An isoleucine sits on a helix of our target, a greasy side chain in a stretch that also carries glutamates and a valine. The target is an Hpt domain-containing protein from Mesorhizobium, and we approach this mostly helical surface with a nanobody.

Here is the target, possibly one domain of the full protein: MVQNSIFQPVFAPSGEASGGKNMASAPIDITHLAQQTMNDAELQREVLLIFIDQLAAARREIPAAEGEDRTRLAHKLKGAARAVGAFALSDCAERLMLQPDDAQALKQLDGLADEASRFAQLLAG

And here is the starting nanobody: DVQLVESGGGLVQPGGSLRLSCAASESLSYDDLLAWYRQGPGEQRELVAVIMFAGKIFYADSVKGRFTISRDNAKNMVYLLMSNLRPEDTAVYYCNRMFYYPWGQGTQVTVSS

Every structure is computed, and every change in binding reflects how a structure prediction model rates the variant's interface, with nothing measured. Residues are numbered sequentially along each chain, without an antibody numbering scheme. Mutations are always in the nanobody, and each variant is made from and compared with the best design so far, which we call the parent.

We begin with Asp32→Ser in CDR1, together with Phe58→Tyr and Tyr59→Pro in CDR2. Asp32 grazes the target's Ile50 and Tyr59 its Met38, while Phe58 rests against its Asp40, Glu42 and Leu43. Computed binding goes down. Tyr58 no longer reaches Glu42, Ser32 has no steady partner, and Pro59 still brushes Met38. Proline may strain the backbone, but we cannot separate the three effects.

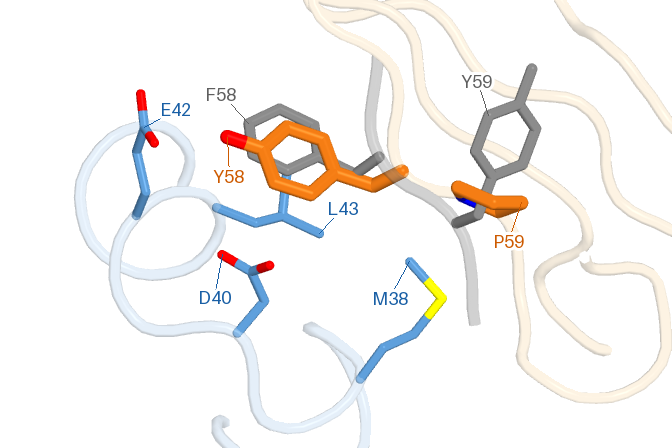
Phe58→Tyr and Tyr59→Pro near target Met38, Asp40, Glu42 and Leu43, with old side chains gray, new ones orange and target residues blue. Here and below, any dashes link polar atoms that lie close in one sampled model; the text follows the consensus of the predictions, so the two can differ.

Now take Asp32→Ala alone, at that same glancing contact with the target's Ile50. The mutation is predicted to be neutral, and the parent stays. The pose shifts and Ala32 makes no lasting contact, which suggests the aspartate contributes little.

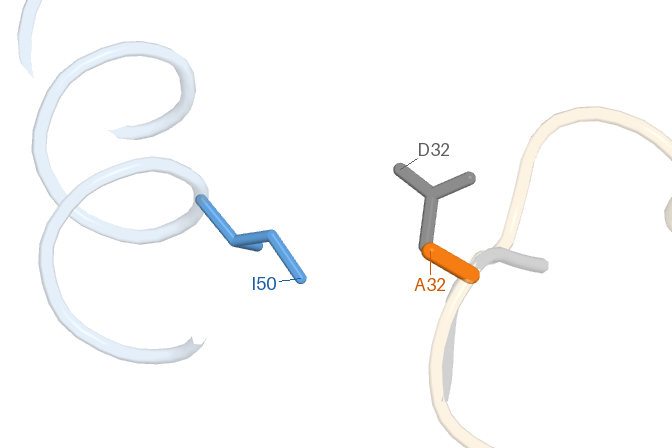
Asp32→Ala near target Ile50, with the old binder laid onto the new pose.

Next, Asp32→Met joins two CDR3 mutations, Phe99→His and Tyr101→Glu. Phe99 lies against the target's Val47, Ile50, Gln54, Ala80, Ala83 and Val84, and Tyr101 against its His75. This combination is predicted to be severely damaging. No reliable pose emerges. A polar histidine in such a hydrophobic patch is a plausible cause, though this variant does not isolate it.

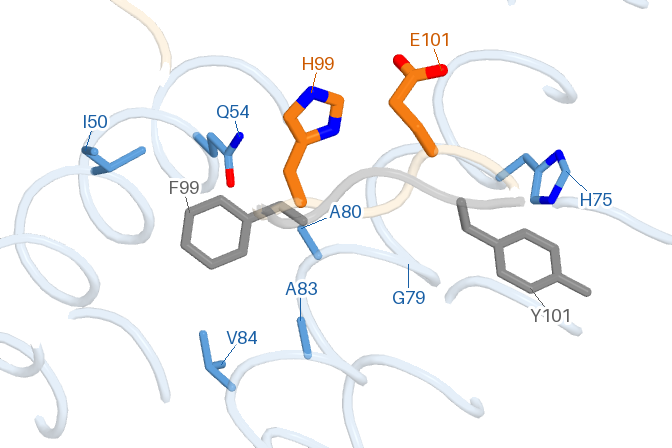
Phe99→His and Tyr101→Glu laid onto the parent's pose, with target Ile50, Gln54, His75, Gly79, Ala80, Ala83 and Val84.

Val50→Ser changes a CDR2 residue that presses on the target's Leu43. Computed binding drops sharply, and the model cannot place the nanobody with confidence. Serine is smaller and polar, so it probably leaves the leucine without a hydrophobic partner.

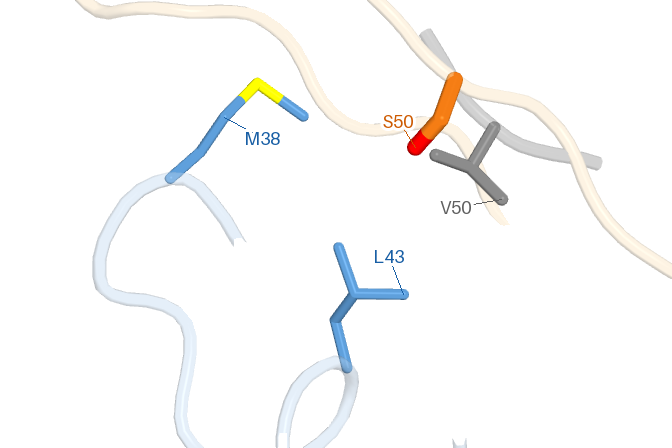
Val50→Ser with target Met38 and Leu43.

Consider Phe58→Leu, Tyr59→Leu and Tyr101→His together. The outgoing rings touch the target around Glu42, lightly at Met38, and at His75, respectively. The set is predicted to impair binding. In a shifted pose, Leu58 keeps the target's Asp40 and Leu43 but loses Glu42, Leu59 skims Met38, and His101 moves to Gly79. The nanobody's Leu33 picks up target Leu43 and Glu46, and its Met52 picks up Glu42, so the contacts offer no simple explanation.

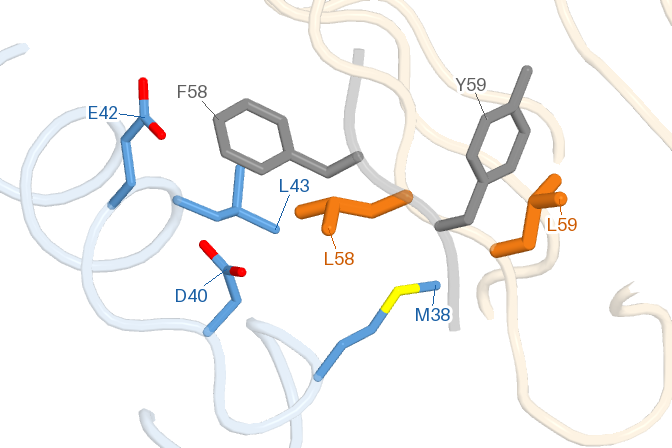
Phe58→Leu and Tyr59→Leu with target Met38, Asp40, Glu42 and Leu43.

In CDR1, Leu33 nestles against the target's Val47 and Ile50. What does Leu33→Arg do? It is predicted to be deleterious. The pose moves, and the arginine holds Ile50 but gives up Val47. A long, charged side chain seems a poor match for these aliphatic neighbours.

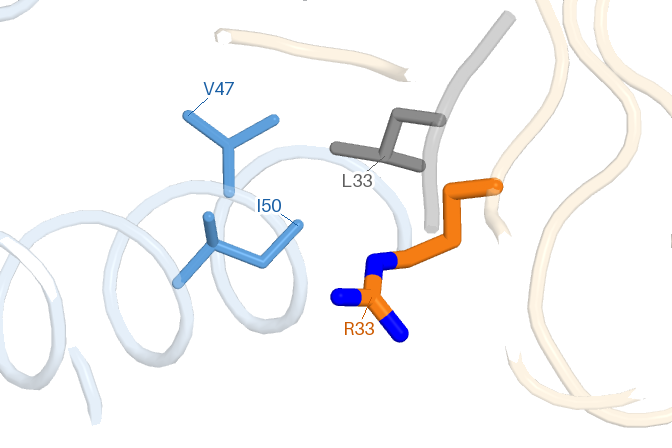
Leu33→Arg with target Val47 and Ile50.

Met52→Tyr takes us back to CDR2, where the methionine lies along the target's Glu46. Here the model predicts a large loss of binding and finds no convincing pose. A rigid ring may not fit where a flexible chain does.

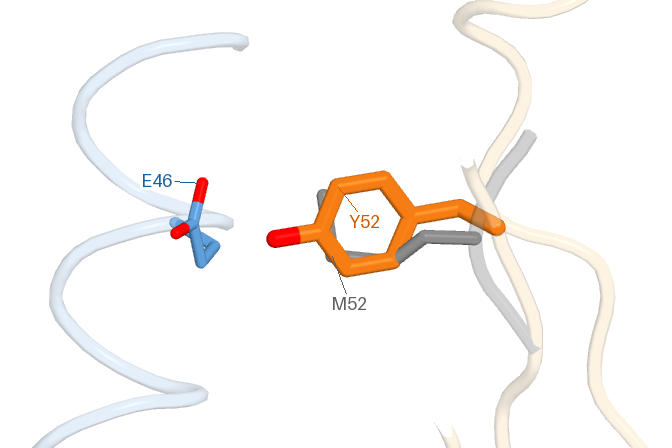
Met52→Tyr laid onto the parent's pose, with target Glu46.

Met52→Phe puts a ring without the hydroxyl at the same contact with target Glu46. Computed binding goes down, though less than with tyrosine. Phe52 touches the target's Leu43 and Glu46, while the nanobody's Lys56 stops packing against Glu42 and gains a salt bridge to Glu46. Aromatic bulk appears to disturb this region, and the hydroxyl may add to the cost.

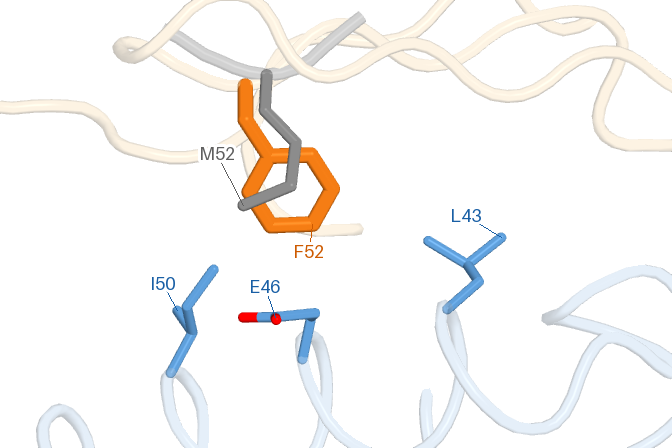
Met52→Phe with target Leu43, Glu46 and Ile50.

Now Tyr101→Glu comes on its own, removing the ring that leans on the target's His75. It is predicted to be advantageous, and this variant becomes the parent. Glu101 sits against the target's Gly79. Lys78 and Arg82 are nearby on the target, so a negative charge may suit the neighbourhood, although no salt bridge appears. This also makes the glutamate an unlikely culprit in the earlier triple mutation.

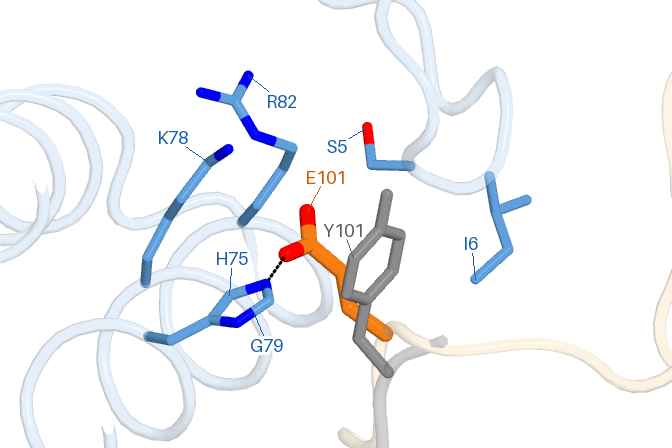
Tyr101→Glu with target Ser5, Ile6, His75, Lys78, Gly79 and Arg82, the old binder laid onto the new pose.

Met98→Val alters a CDR3 residue that, in this parent, only brushes the target's Gln36 and Val47. The change is predicted to be damaging. Val98 has no steady contact with the target, perhaps because a short, branched side chain lacks methionine's reach.

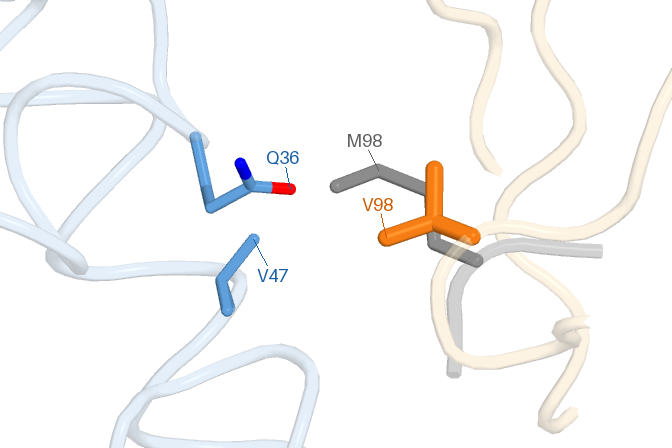
Met98→Val with target Gln36 and Val47.

With Val50→Phe we enlarge the residue facing the target's Leu43. This is predicted to impair binding severely, and no dependable pose is found. Since serine also fares badly, the position seems to need the right size as well as hydrophobic character.

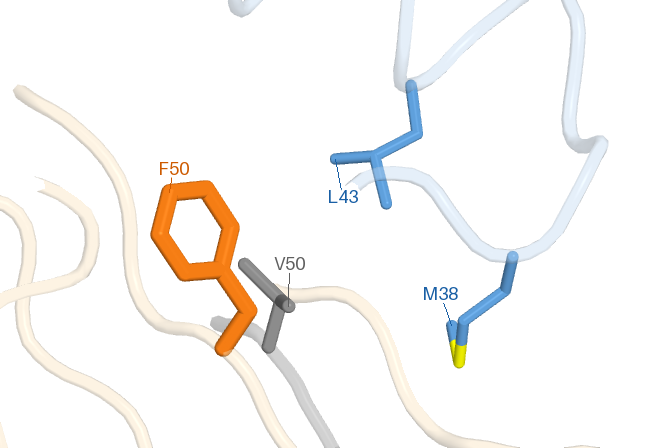
Val50→Phe with target Met38 and Leu43.

The next variant combines Asp31→Ser in CDR1 with Phe53→Ser and Phe58→Lys in CDR2. Asp31 skims the target's Ile50, Phe53 has no steady partner, and Phe58 covers the target's Asp40, Glu42 and Leu43. Computed binding goes up, and all three mutations pass into the new parent.

Lys58 forms salt bridges with target Asp40 and Glu42, and Ser53 hydrogen bonds to Glu46, with a backbone hydrogen bond as well. Ser31 still only grazes Ile50. The nanobody's Met52 gains target Glu42 and Leu43, while its Leu33 loses Val47. A positive charge and a hydrogen bond donor make sense against this acidic patch, but no single mutation can claim the gain.

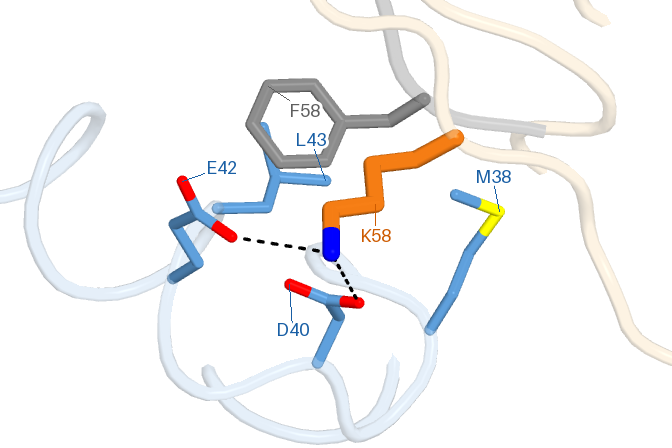
Phe58→Lys with target Met38, Asp40, Glu42 and Leu43.

On that background come Met52→Tyr, Lys58→Asn and Met98→Ile. Met52 now spans the target's Glu42, Leu43 and Glu46, Lys58 pairs with its Asp40 and Glu42, and Met98 meets its Val47. Together they are predicted to be strongly deleterious. Tyr52 and Asn58 both hydrogen bond to target Asp40, and Asn58 reaches Met38, but position 58's salt bridges are gone and Ile98 loses Val47. Each change could contribute, and tyrosine at 52 has already fared badly alone.

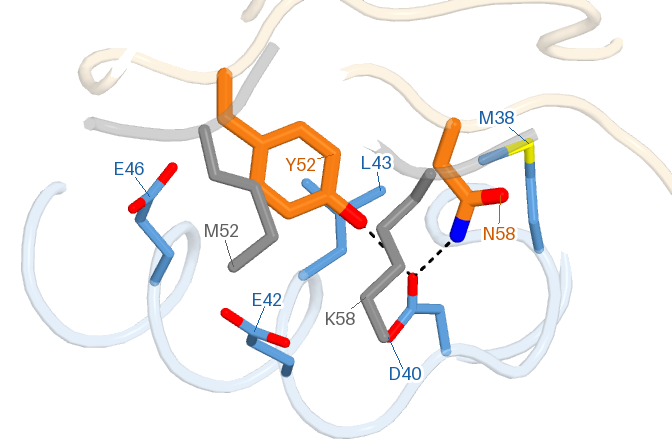
Met52→Tyr and Lys58→Asn with target Met38, Asp40, Glu42, Leu43 and Glu46.

Phe99→Leu replaces the ring that sits among the target's Val47, Ile50, Ala80, Ala83 and Val84. The mutation is predicted to improve binding, so we carry it forward. Leu99 gives up the alanines, keeps the rest, reaches target Phe51 and makes a backbone hydrogen bond to Gln54. The nanobody's Leu33 also regains Val47. Leucine may settle between the helices more comfortably than a flat ring while remaining hydrophobic.

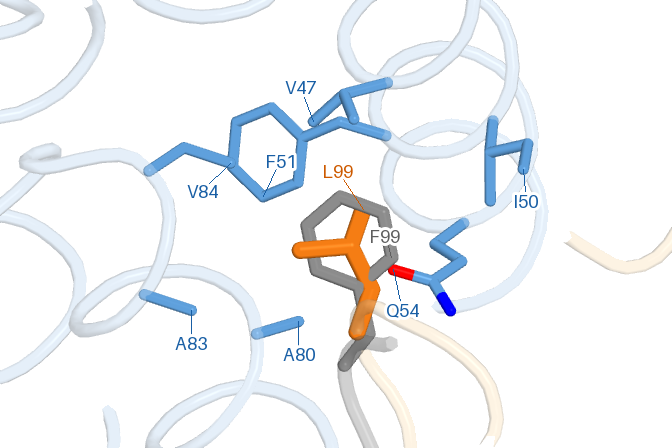
Phe99→Leu with target Val47, Ile50, Phe51, Gln54, Ala80, Ala83 and Val84.

Leu33 now touches the target's Glu46, Val47 and Ile50, and the next mutation is Leu33→His. Computed binding falls steeply. As with arginine, the Val47 contact disappears, and this time the nanobody's Ser53 also loses its hydrogen bonds to Glu46. A polar ring here seems to unsettle CDR2 too.

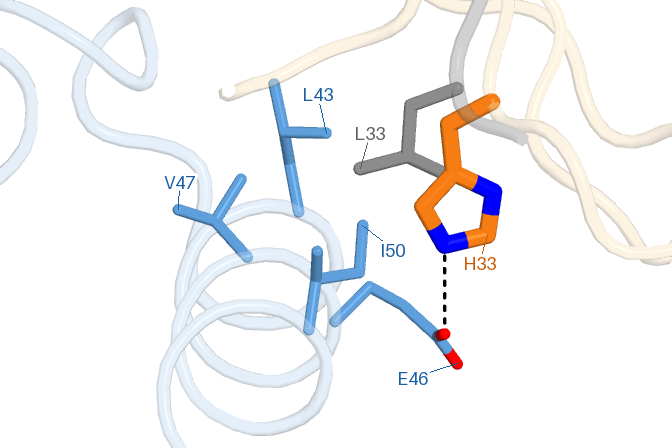
Leu33→His with target Leu43, Glu46, Val47 and Ile50.

Ser31→Gly removes a side chain at a position that makes only passing contact with the target's Ile50. It is predicted to be tolerated, with no clear gain, so the parent keeps serine. Gly31 has the same faint contact, suggesting that the hydroxyl matters little.

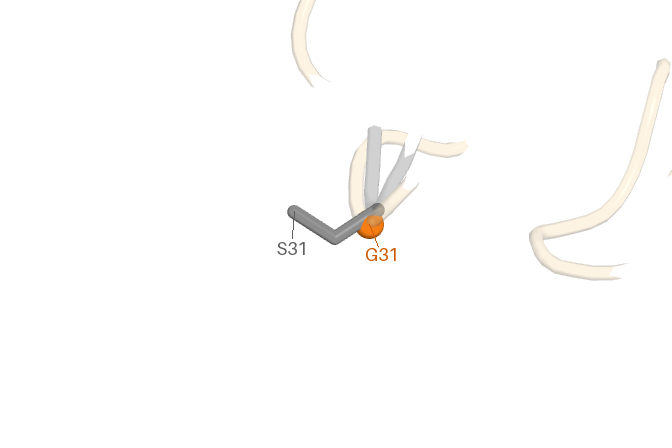
Ser31→Gly, with no target residue close enough to be drawn.

Now we combine Val50→Ile, Tyr59→Leu and Leu99→Ser. Val50 meets the target's Leu43, Tyr59 brushes its Met38, and Leu99 occupies the hydrophobic patch around its Phe51. The result is predicted to be highly damaging. Ile50 and Leu59 of the nanobody retain the old contacts, whereas Ser99 merely skims target Gln54, Lys76, Ala80 and Ala83. The vacated patch is the likeliest explanation, though the other mutations may share the blame.

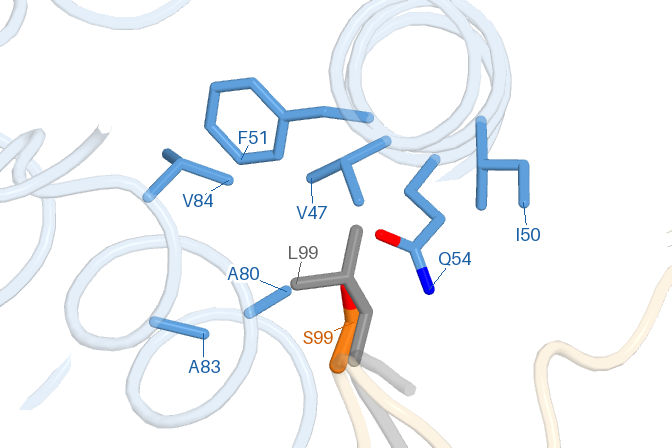
Leu99→Ser with target Val47, Ile50, Phe51, Gln54, Ala80, Ala83 and Val84.

Then there is Ser31→Ile with Leu33→Asp and Glu101→Asp. Ser31 grazes the target's Ile50, Leu33 lies on its Glu46, Val47 and Ile50, and Glu101 lightly touches its His75 and Gly79. Computed binding goes down. Ile31 has no steady partner, Asp33 keeps only target Ile50, Asp101 just reaches Gly79, and the nanobody's Met98 slips off Val47. An acid beside the target's Glu46 could be unfavorable, in line with the other polar replacements of Leu33, but its effect is not isolated.

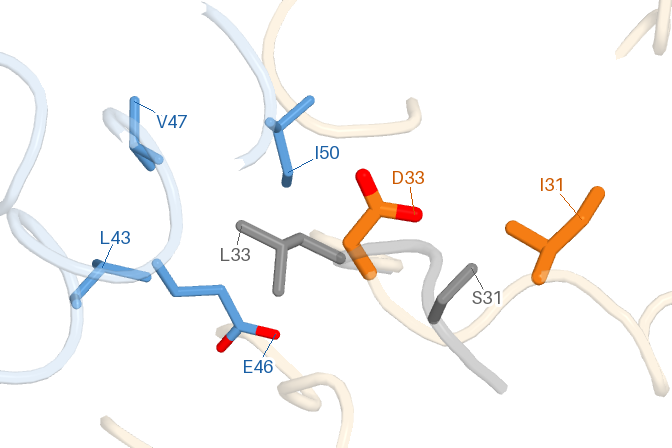
Leu33→Asp and Ser31→Ile with target Leu43, Glu46, Val47 and Ile50.

The best design overall therefore carries Asp31→Ser, Phe53→Ser, Phe58→Lys, Phe99→Leu and Tyr101→Glu. Its modelled interface is confident, and its predicted binding is far better than at the start.

Here is its sequence: DVQLVESGGGLVQPGGSLRLSCAASESLSYSDLLAWYRQGPGEQRELVAVIMSAGKIKYADSVKGRFTISRDNAKNMVYLLMSNLRPEDTAVYYCNRMLYEPWGQGTQVTVSS

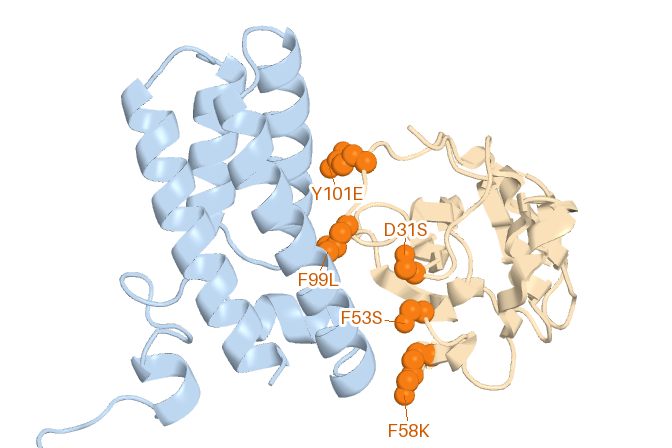
The whole final complex, with the target pale blue, the binder pale orange and side chains that differ from the start as orange spheres.

So what does this target want from a binder? The predictions favor an aliphatic core of well-matched size. On the nanobody, that means leucine at 99 against the target's Val47, Ile50, Phe51 and Val84, leucine at 33 over Val47 and Ile50, and valine at 50 on Leu43. Flexible methionines are preferred at 52, along the target's Glu42, Leu43 and Glu46, and at 98, reaching Val47. The framework's Leu47 also rests on target Met38, though it is never varied.

Beside that core, the predictions favor partners for the target's acids: lysine at 56 for Glu42, lysine at 58 for Asp40 and Glu42, and serine at 53 for Glu46, with the caveat that none is tested alone. At 101, near the target's basic residues, glutamate is preferred to tyrosine, while positions 31 and 32 seem able to take small side chains freely. The things to avoid, on these predictions, are polar or charged residues at 33 and probably 99, a small polar residue or a bulky ring at 50, aromatics at 52, and short branched side chains at 98.